Substitutions in a nanobody designed against Immunity protein 35

The target was Immunity protein 35 from Kibdelosporangium.

Target sequence: MSPTTEQSIADTLPDSYDADFNTAVAEMVADQAPRVFAVVLEYGEQVEAEIAAWGMALDDYAYMTTADGKTQYLLAEPDNALRYVRNRTNITPHLVWATPSELAAQE

Starting nanobody (VHH) binder, numbered sequentially along the chain: EVQLVESGGGLVQPGGSLTLSCAASGFTFSSNGMAWYRQAPGKKRELVAFINNDGDIDYMDSVKGRFTISRDNAKNSVYLQMNSLRAEDTAVYYCAAFDFASATFSWGQGTLVTVSS

Predicted complex (target, then binder):
């Protein structure tokens, strides 16, 4: 477990904090972070896109909020998100997982 | 003290119907989302149906069209109407309240539904 491996806040070297503690916090967050998804609306065929909602996949439900913050859902599974956004002529919703940076492609 | 008390479970034949009820107390019912979860032996607990405080609803795919969640804020109650029951619906069903402000669940003790000939 090394600060140089994680791009941790210890890399900034602030004047007055414990690098071992901050590295442990960053690793805990990385280990426990839920998978995040967006619902993306595609206009036309690969012409334009916007984010309509954000969600998190948790152990036994998904939480989603519309991008305007007005409506929140618990979803039985993340794919259900597609039912609660605009779907009309020339608009196609997609579930897109936010992918964390890959540590290395060979792994 | 938050309390959620389920009732209405029992034994029913395939194709039959049951209504589950959940009476809630000890919190502001109308500001919580309400859910039914179920857990079959040896399986993970799963979200069956959710109804938010605005009345928006989500269902798991396998129950959509067969189950209906509803709430009555005047009676502090949530219901699950289960129709066209199948053997795979056999489980302990739990009422849950979700407080959006704290992102926490409160749970009932469960009611057993058995679907068997």
């Amino acid at each position: 477990m090394s600060p140089t491996t994680e791009q941790s806040i210890a890399d900034t070297l602030p004047d007055s904090y414990d690098a071992d503690f901050n590295t442990a916090v960053a690793e805990m967050v990385a280990d426990q972070a839920p998978r995040v998804f967006a619902v993306v609306l595609e206009y036309g065929e690969q012409v334009e896109a916007e984010i309509a909602a954000w969600g998190m996949a948790l152990d036994d439900y998904a939480y989603m909020t519309t991008a305007d913050g007005k409506t929140q859902y618990l979803l039985a599974e993340p794919d259900n998100a597609l039912r609660y956004v605009r779907n009309r002529t020339n608009i196609t919703p997609h579930l897109v997982w936010a992918t964390p940076s890959e540590l290395a492609a060979q792994e | 003290e938050v309390q959620l008390v389920e009732s209405g479970g029992g034994l029913v034949q395939p194709g039959g119907s049951l209504t589950l009820s959940c009476a809630a107390s000890g919190f502001t019912f109308s500001s919580n989302g309400m859910a039914w979860y179920r857990q079959a032996p040896g399986k993970k607990r799963e979200l069956v149906a959710f109804i938010n405080n605005d009345g928006d609803i989500d269902y798991m795919d396998s129950v959509k069209g067969r189950f209906t969640i509803s709430r009555d804020n005047a009676k502090n109650s949530v219901y699950l109407q289960m129709n066209s029951l199948r053997a795979e619906d056999t489980a302990v069903y739990y009422c849950a309240a979700f407080d959006f402000a704290s992102a926490t669940f409160s749970w009932g003790q469960g009611t057993l539904v058995t679907v068997s000939s």

All structures and binding outcomes were computational estimates, and none was measured.

The first candidate carried Asp58→Leu in the binder's CDR2. Asp58 had rested against target Leu75, Asn80 and Tyr84, hydrogen bonding to the latter two and to the backbone of Ala76. The candidate was predicted to bind far worse than the starting design, which remained the current lead. It could not be placed reliably on the target, probably because leucine, although similar in size, has no side-chain oxygens to accept those bonds.

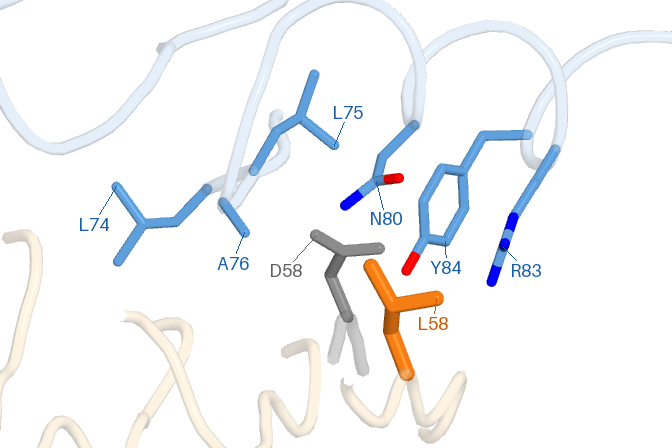
Asp58→Leu near target Leu75, Ala76, Asn80 and Tyr84, with the old side chain gray, the new one orange and target residues blue. Only one of the repeated predictions is pictured each time, with dashes for its possible hydrogen bonds; the text follows the consensus of the predictions, so the two can differ.

Asp54→Gln changed a CDR2 residue that had made no consistent contact with the target. This substitution was predicted to improve binding and was carried forward. Gln54 formed hydrogen bonds to target Thr71 and the backbone of Lys70, where a loop meets a strand. Its longer side chain, which can donate as well as accept hydrogen bonds, probably reached partners unavailable to aspartate.

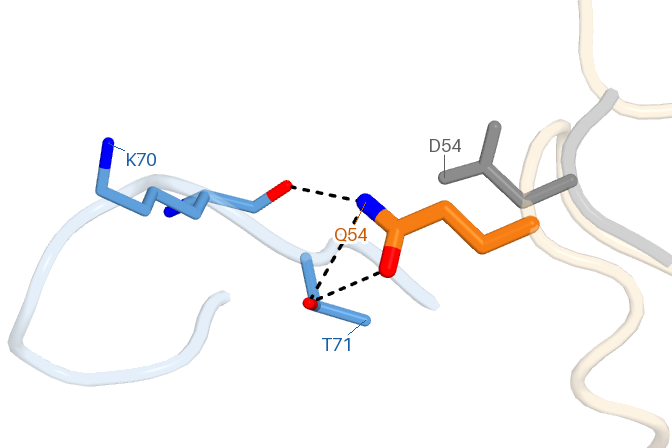
Asp54→Gln with target Lys70 and Thr71.

In the current lead, now bearing Gln54, Phe50→Met replaced a CDR2 ring that lay against the target strand at Tyr73 and Leu74. By the model, this candidate was far less likely to bind. No dependable arrangement of the complex emerged, suggesting that a flexible methionine could not stand in for the broad, rigid ring.

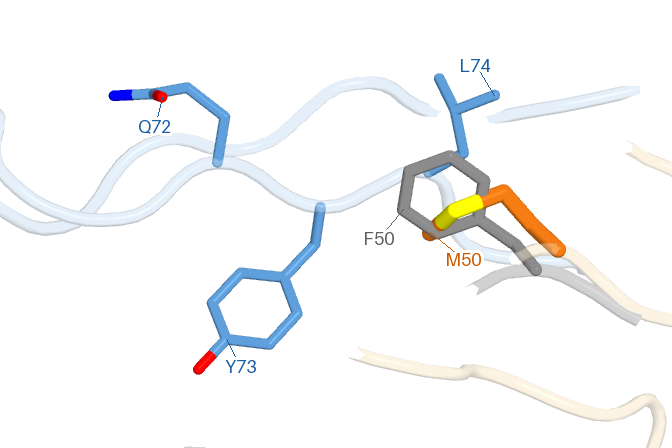
Phe50→Met beside target Gln72, Tyr73 and Leu74.

The next substitution, Asp58→Met, removed the binder carboxylate that bonded to target Ala76, Asn80 and Tyr84. Predicted binding was much worse than for the current lead, and the binder's position was uncertain. Methionine can adapt its shape more readily than leucine, but presumably flexibility was no substitute for the polar bonds.

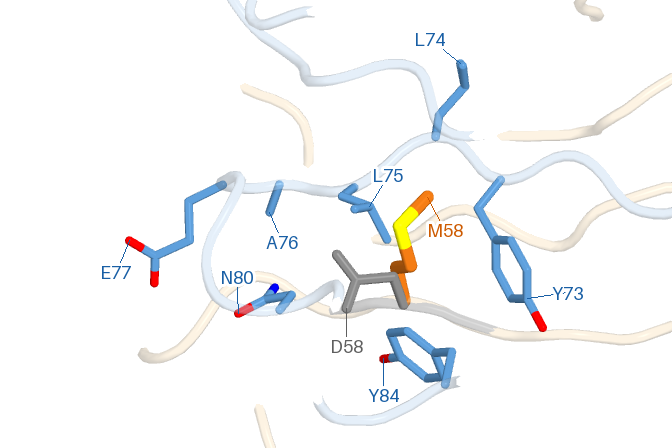
Asp58→Met, overlaid on the earlier design's pose, with target Leu75, Ala76, Asn80 and Tyr84.

Asp58→Gly deleted the same side chain from its place among target Leu75, Asn80 and Tyr84. It was predicted to impair binding severely and yielded no trustworthy complex. Because glycine adds no bulk, crowding could not explain all three replacements, and loss of the aspartate's hydrogen bonds was the likelier common cause.

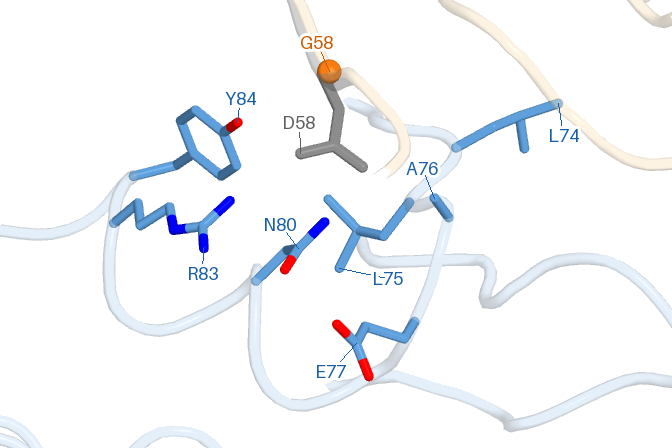
Asp58→Gly, overlaid on the earlier design's pose, with target Ala76, Asn80, Arg83 and Tyr84.

At the neighboring CDR2 position, Tyr59→Ala shortened a residue whose backbone hydrogen bonded to target Asn80. The candidate was predicted to bind worse than the current lead. Ala59 kept that bond, so the contacts did not explain the result. The ring may have helped support the binder's own local structure.

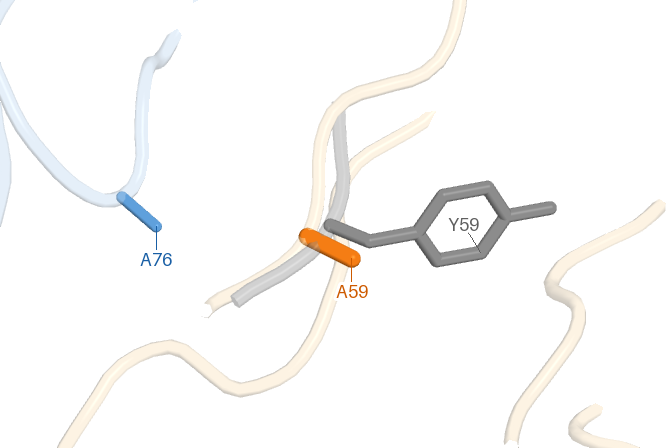
Tyr59→Ala near target Ala76.

In CDR3, Phe105→Tyr added a hydroxyl to a ring that touched target Tyr61 and Leu74. The model rated this candidate much less likely to bind, and it found no convincing placement. The hydroxyl may have been crowded, or buried without a partner, at a largely nonpolar contact.

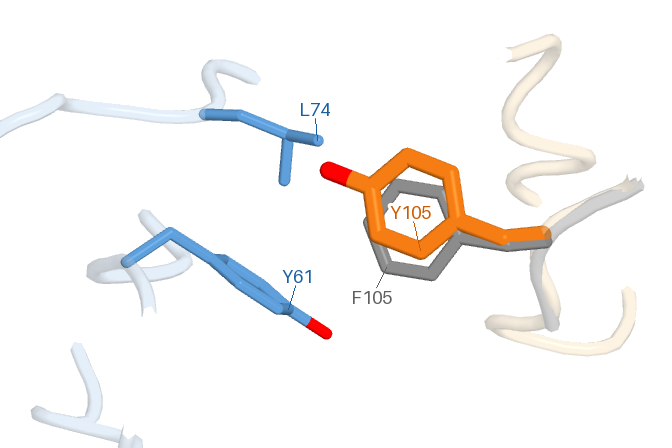
Phe105→Tyr with target Tyr61 and Leu74.

Phe105→Thr exchanged that ring, which lay against target Tyr61 and Leu74, for a small polar side chain. A large impairment of binding was predicted, and the current lead kept Phe105. Thr105 made no persistent contact with the target and was probably too short to reach it. Together, the two replacements suggested a need for both reach and a nonpolar tip.

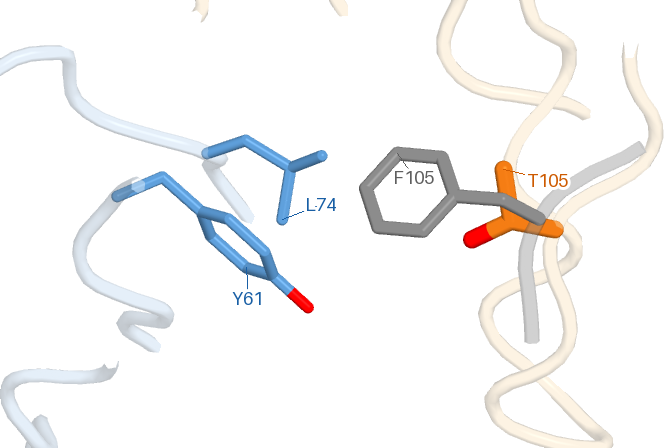
Phe105→Thr with target Tyr61 and Leu74.

Asp56→Leu altered a CDR2 residue that sat against target Tyr73. The candidate was predicted to bind better and became the current lead, carrying both Gln54 and Leu56. Leucine touched the same tyrosine and gained no new partner. The benefit probably came from a better chemical match, since a hydrocarbon can cover an aromatic ring without the cost of stripping water from a charge.

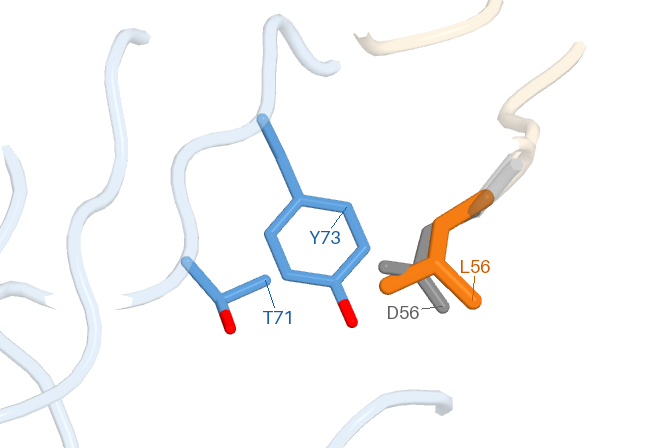
Asp56→Leu beside target Thr71 and Tyr73.

Leu56→Tyr then put an aromatic residue in place of the binder leucine adjoining target Tyr73. This substitution was predicted to impair binding greatly, so Leu56 was retained. Tyr56 still met Tyr73, and the contacts alone gave no explanation. A larger, stiffer side chain with a polar tip may have fitted the space less well.

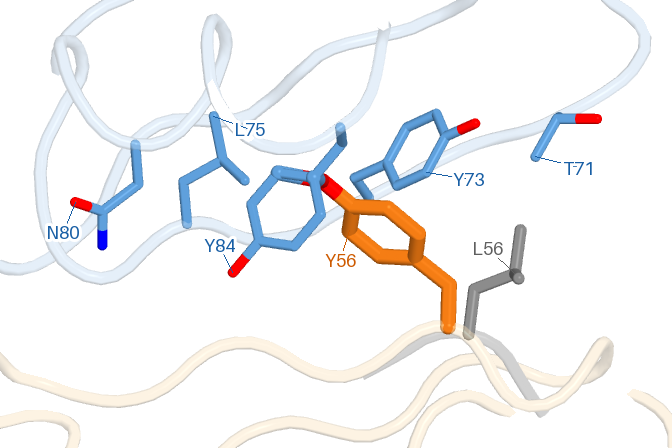
Leu56→Tyr with target Thr71, Tyr73, Leu75, Asn80 and Tyr84.

Gln54→Asp restored the starting residue while keeping Leu56, removing the amide that bonded to target Lys70 and Thr71. By the model, the candidate was far less likely to bind than the current lead. Its placement was unreliable, which supported the inference that glutamine's reach and hydrogen bonding mattered even with Leu56 present.

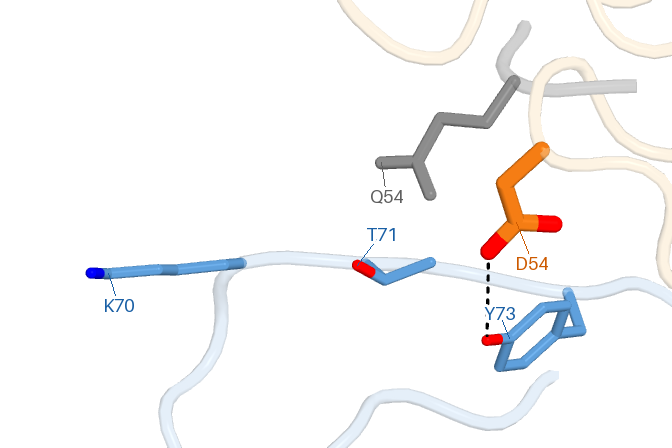
Gln54→Asp near target Lys70, Thr71 and Tyr73.

Phe100→Asp introduced a charge in CDR3, where the ring had leaned on target Gln72 in the current lead. Binding was predicted to be much worse. The model did not settle on a credible complex, possibly because aspartate offered less surface to the target strand and was costly to shield from water.

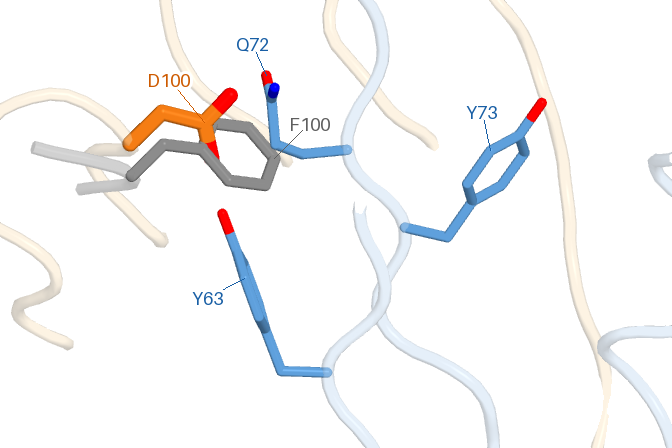
Phe100→Asp with target Tyr63, Gln72 and Tyr73.

Also in CDR3, Phe98→Lys replaced one of the rings surrounding target Leu74. This candidate was predicted to bind far worse than the current lead. Lys98 still touched Leu74, and binder Phe100 gained contacts with target Tyr63 and Leu74, but framework Tyr37 no longer rested against target Asp60. A charge beside the nonpolar leucine was probably unfavorable and may have shifted the interface.

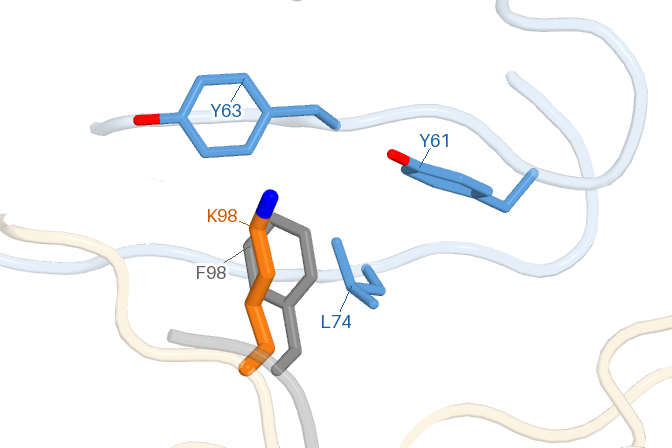
Phe98→Lys among target Tyr61, Tyr63 and Leu74.

Phe50→Leu placed a branched aliphatic side chain where the CDR2 ring had covered target Tyr73 and Leu74. The predicted impairment of binding was large, and the binder's orientation was left unresolved. As with methionine, nonpolar character alone seemed insufficient, pointing to a need for the ring's size and flat shape.

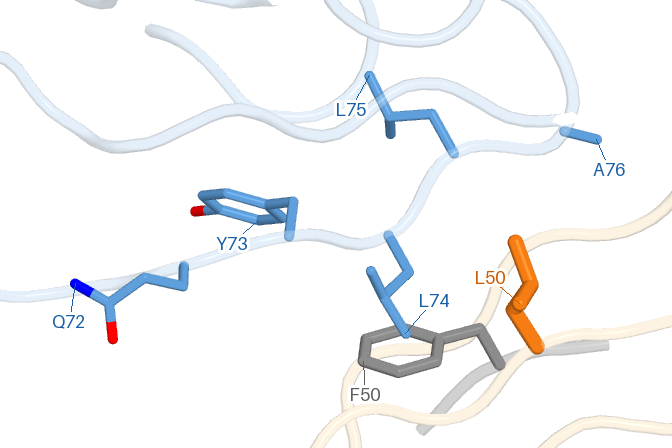
Phe50→Leu beside target residues Gln72 through Ala76.

With Phe98→Val, the binder ring next to target Leu74 became a small nonpolar side chain. The model judged the candidate less likely to bind, and the current lead was unchanged. Val98 maintained the Leu74 contact, while binder Leu47 picked up target Leu75 and binder Phe100 picked up target Tyr63 and Leu74. Valine probably suited this nonpolar site better than lysine but filled it less fully than phenylalanine.

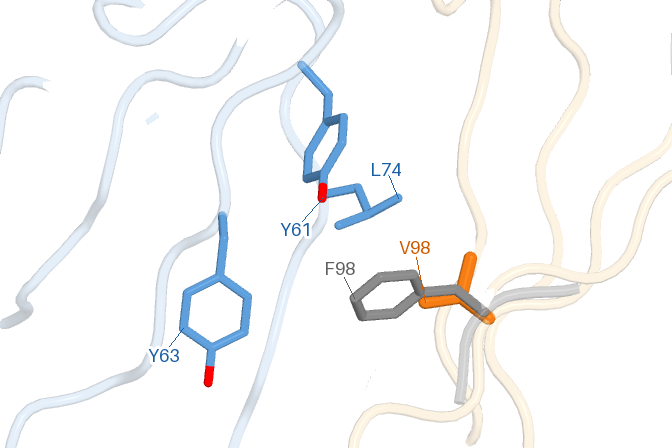
Phe98→Val among target Tyr61, Tyr63 and Leu74.

Ala103→Phe enlarged a CDR3 residue that had lacked any regular contact with the target. The substitution was predicted to improve binding and was kept. Phe103 lay against target Met56 and Tyr63, both in strands, and the target loop residue Leu58, while binder Phe100 regained contact with Tyr63. The ring probably covered a hydrophobic patch that alanine was too small to reach.

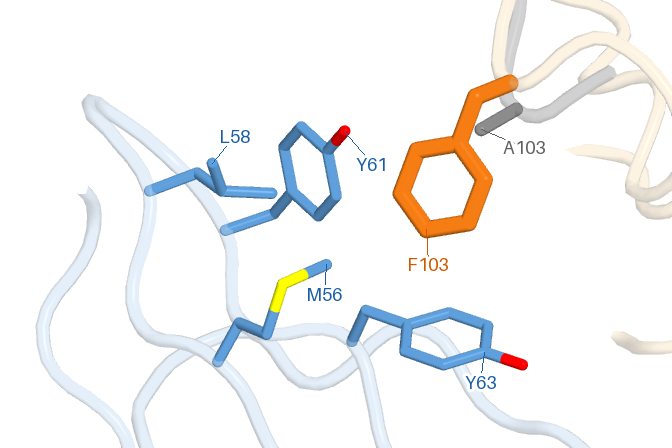
Ala103→Phe with target Met56, Leu58, Tyr61 and Tyr63.

This last candidate was the best overall, combining Asp54→Gln, Asp56→Leu and Ala103→Phe. It was predicted to bind far better than the starting design, although confidence in its modelled interface was moderate.

Final binder sequence: EVQLVESGGGLVQPGGSLTLSCAASGFTFSSNGMAWYRQAPGKKRELVAFINNQGLIDYMDSVKGRFTISRDNAKNSVYLQMNSLRAEDTAVYYCAAFDFASFTFSWGQGTLVTVSS

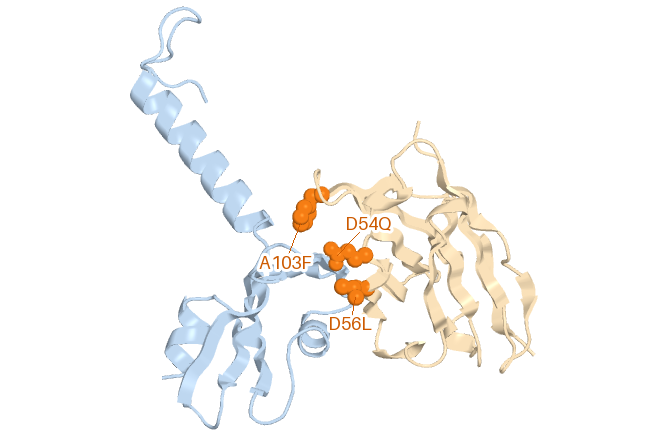
The whole final complex, with the target pale blue, the binder pale orange and the side chains that differ from the start as orange spheres.

Overall, the predictions favored a binder that covered target Tyr73, Leu74 and the adjacent hydrophobic surface with closely fitting nonpolar side chains. Phenylalanine was preferred to every alternative tried at binder positions 50, 98 and 105, around target Leu74, and at positions 100 and 103, beside target Tyr63. Against target Tyr73, binder position 56 was best served by the medium-sized, nonpolar leucine.

Around these contacts, the predictions favored specific polar partners. Binder position 58 called for aspartate, bonded to target Asn80, Tyr84 and the Ala76 backbone. Position 54 called for glutamine, which in the final model kept its bond to the target Lys70 backbone but not to Thr71. Framework Arg45 and Asp61 formed salt bridges with target Asp60 and Arg83, respectively, although neither was varied. The changes to avoid in the binder, by the model, were stripping the hydrogen bonds from positions 54 and 58, replacing the contacting rings with smaller or charged side chains, introducing tyrosine at 56 or 105, and trimming Tyr59 to alanine.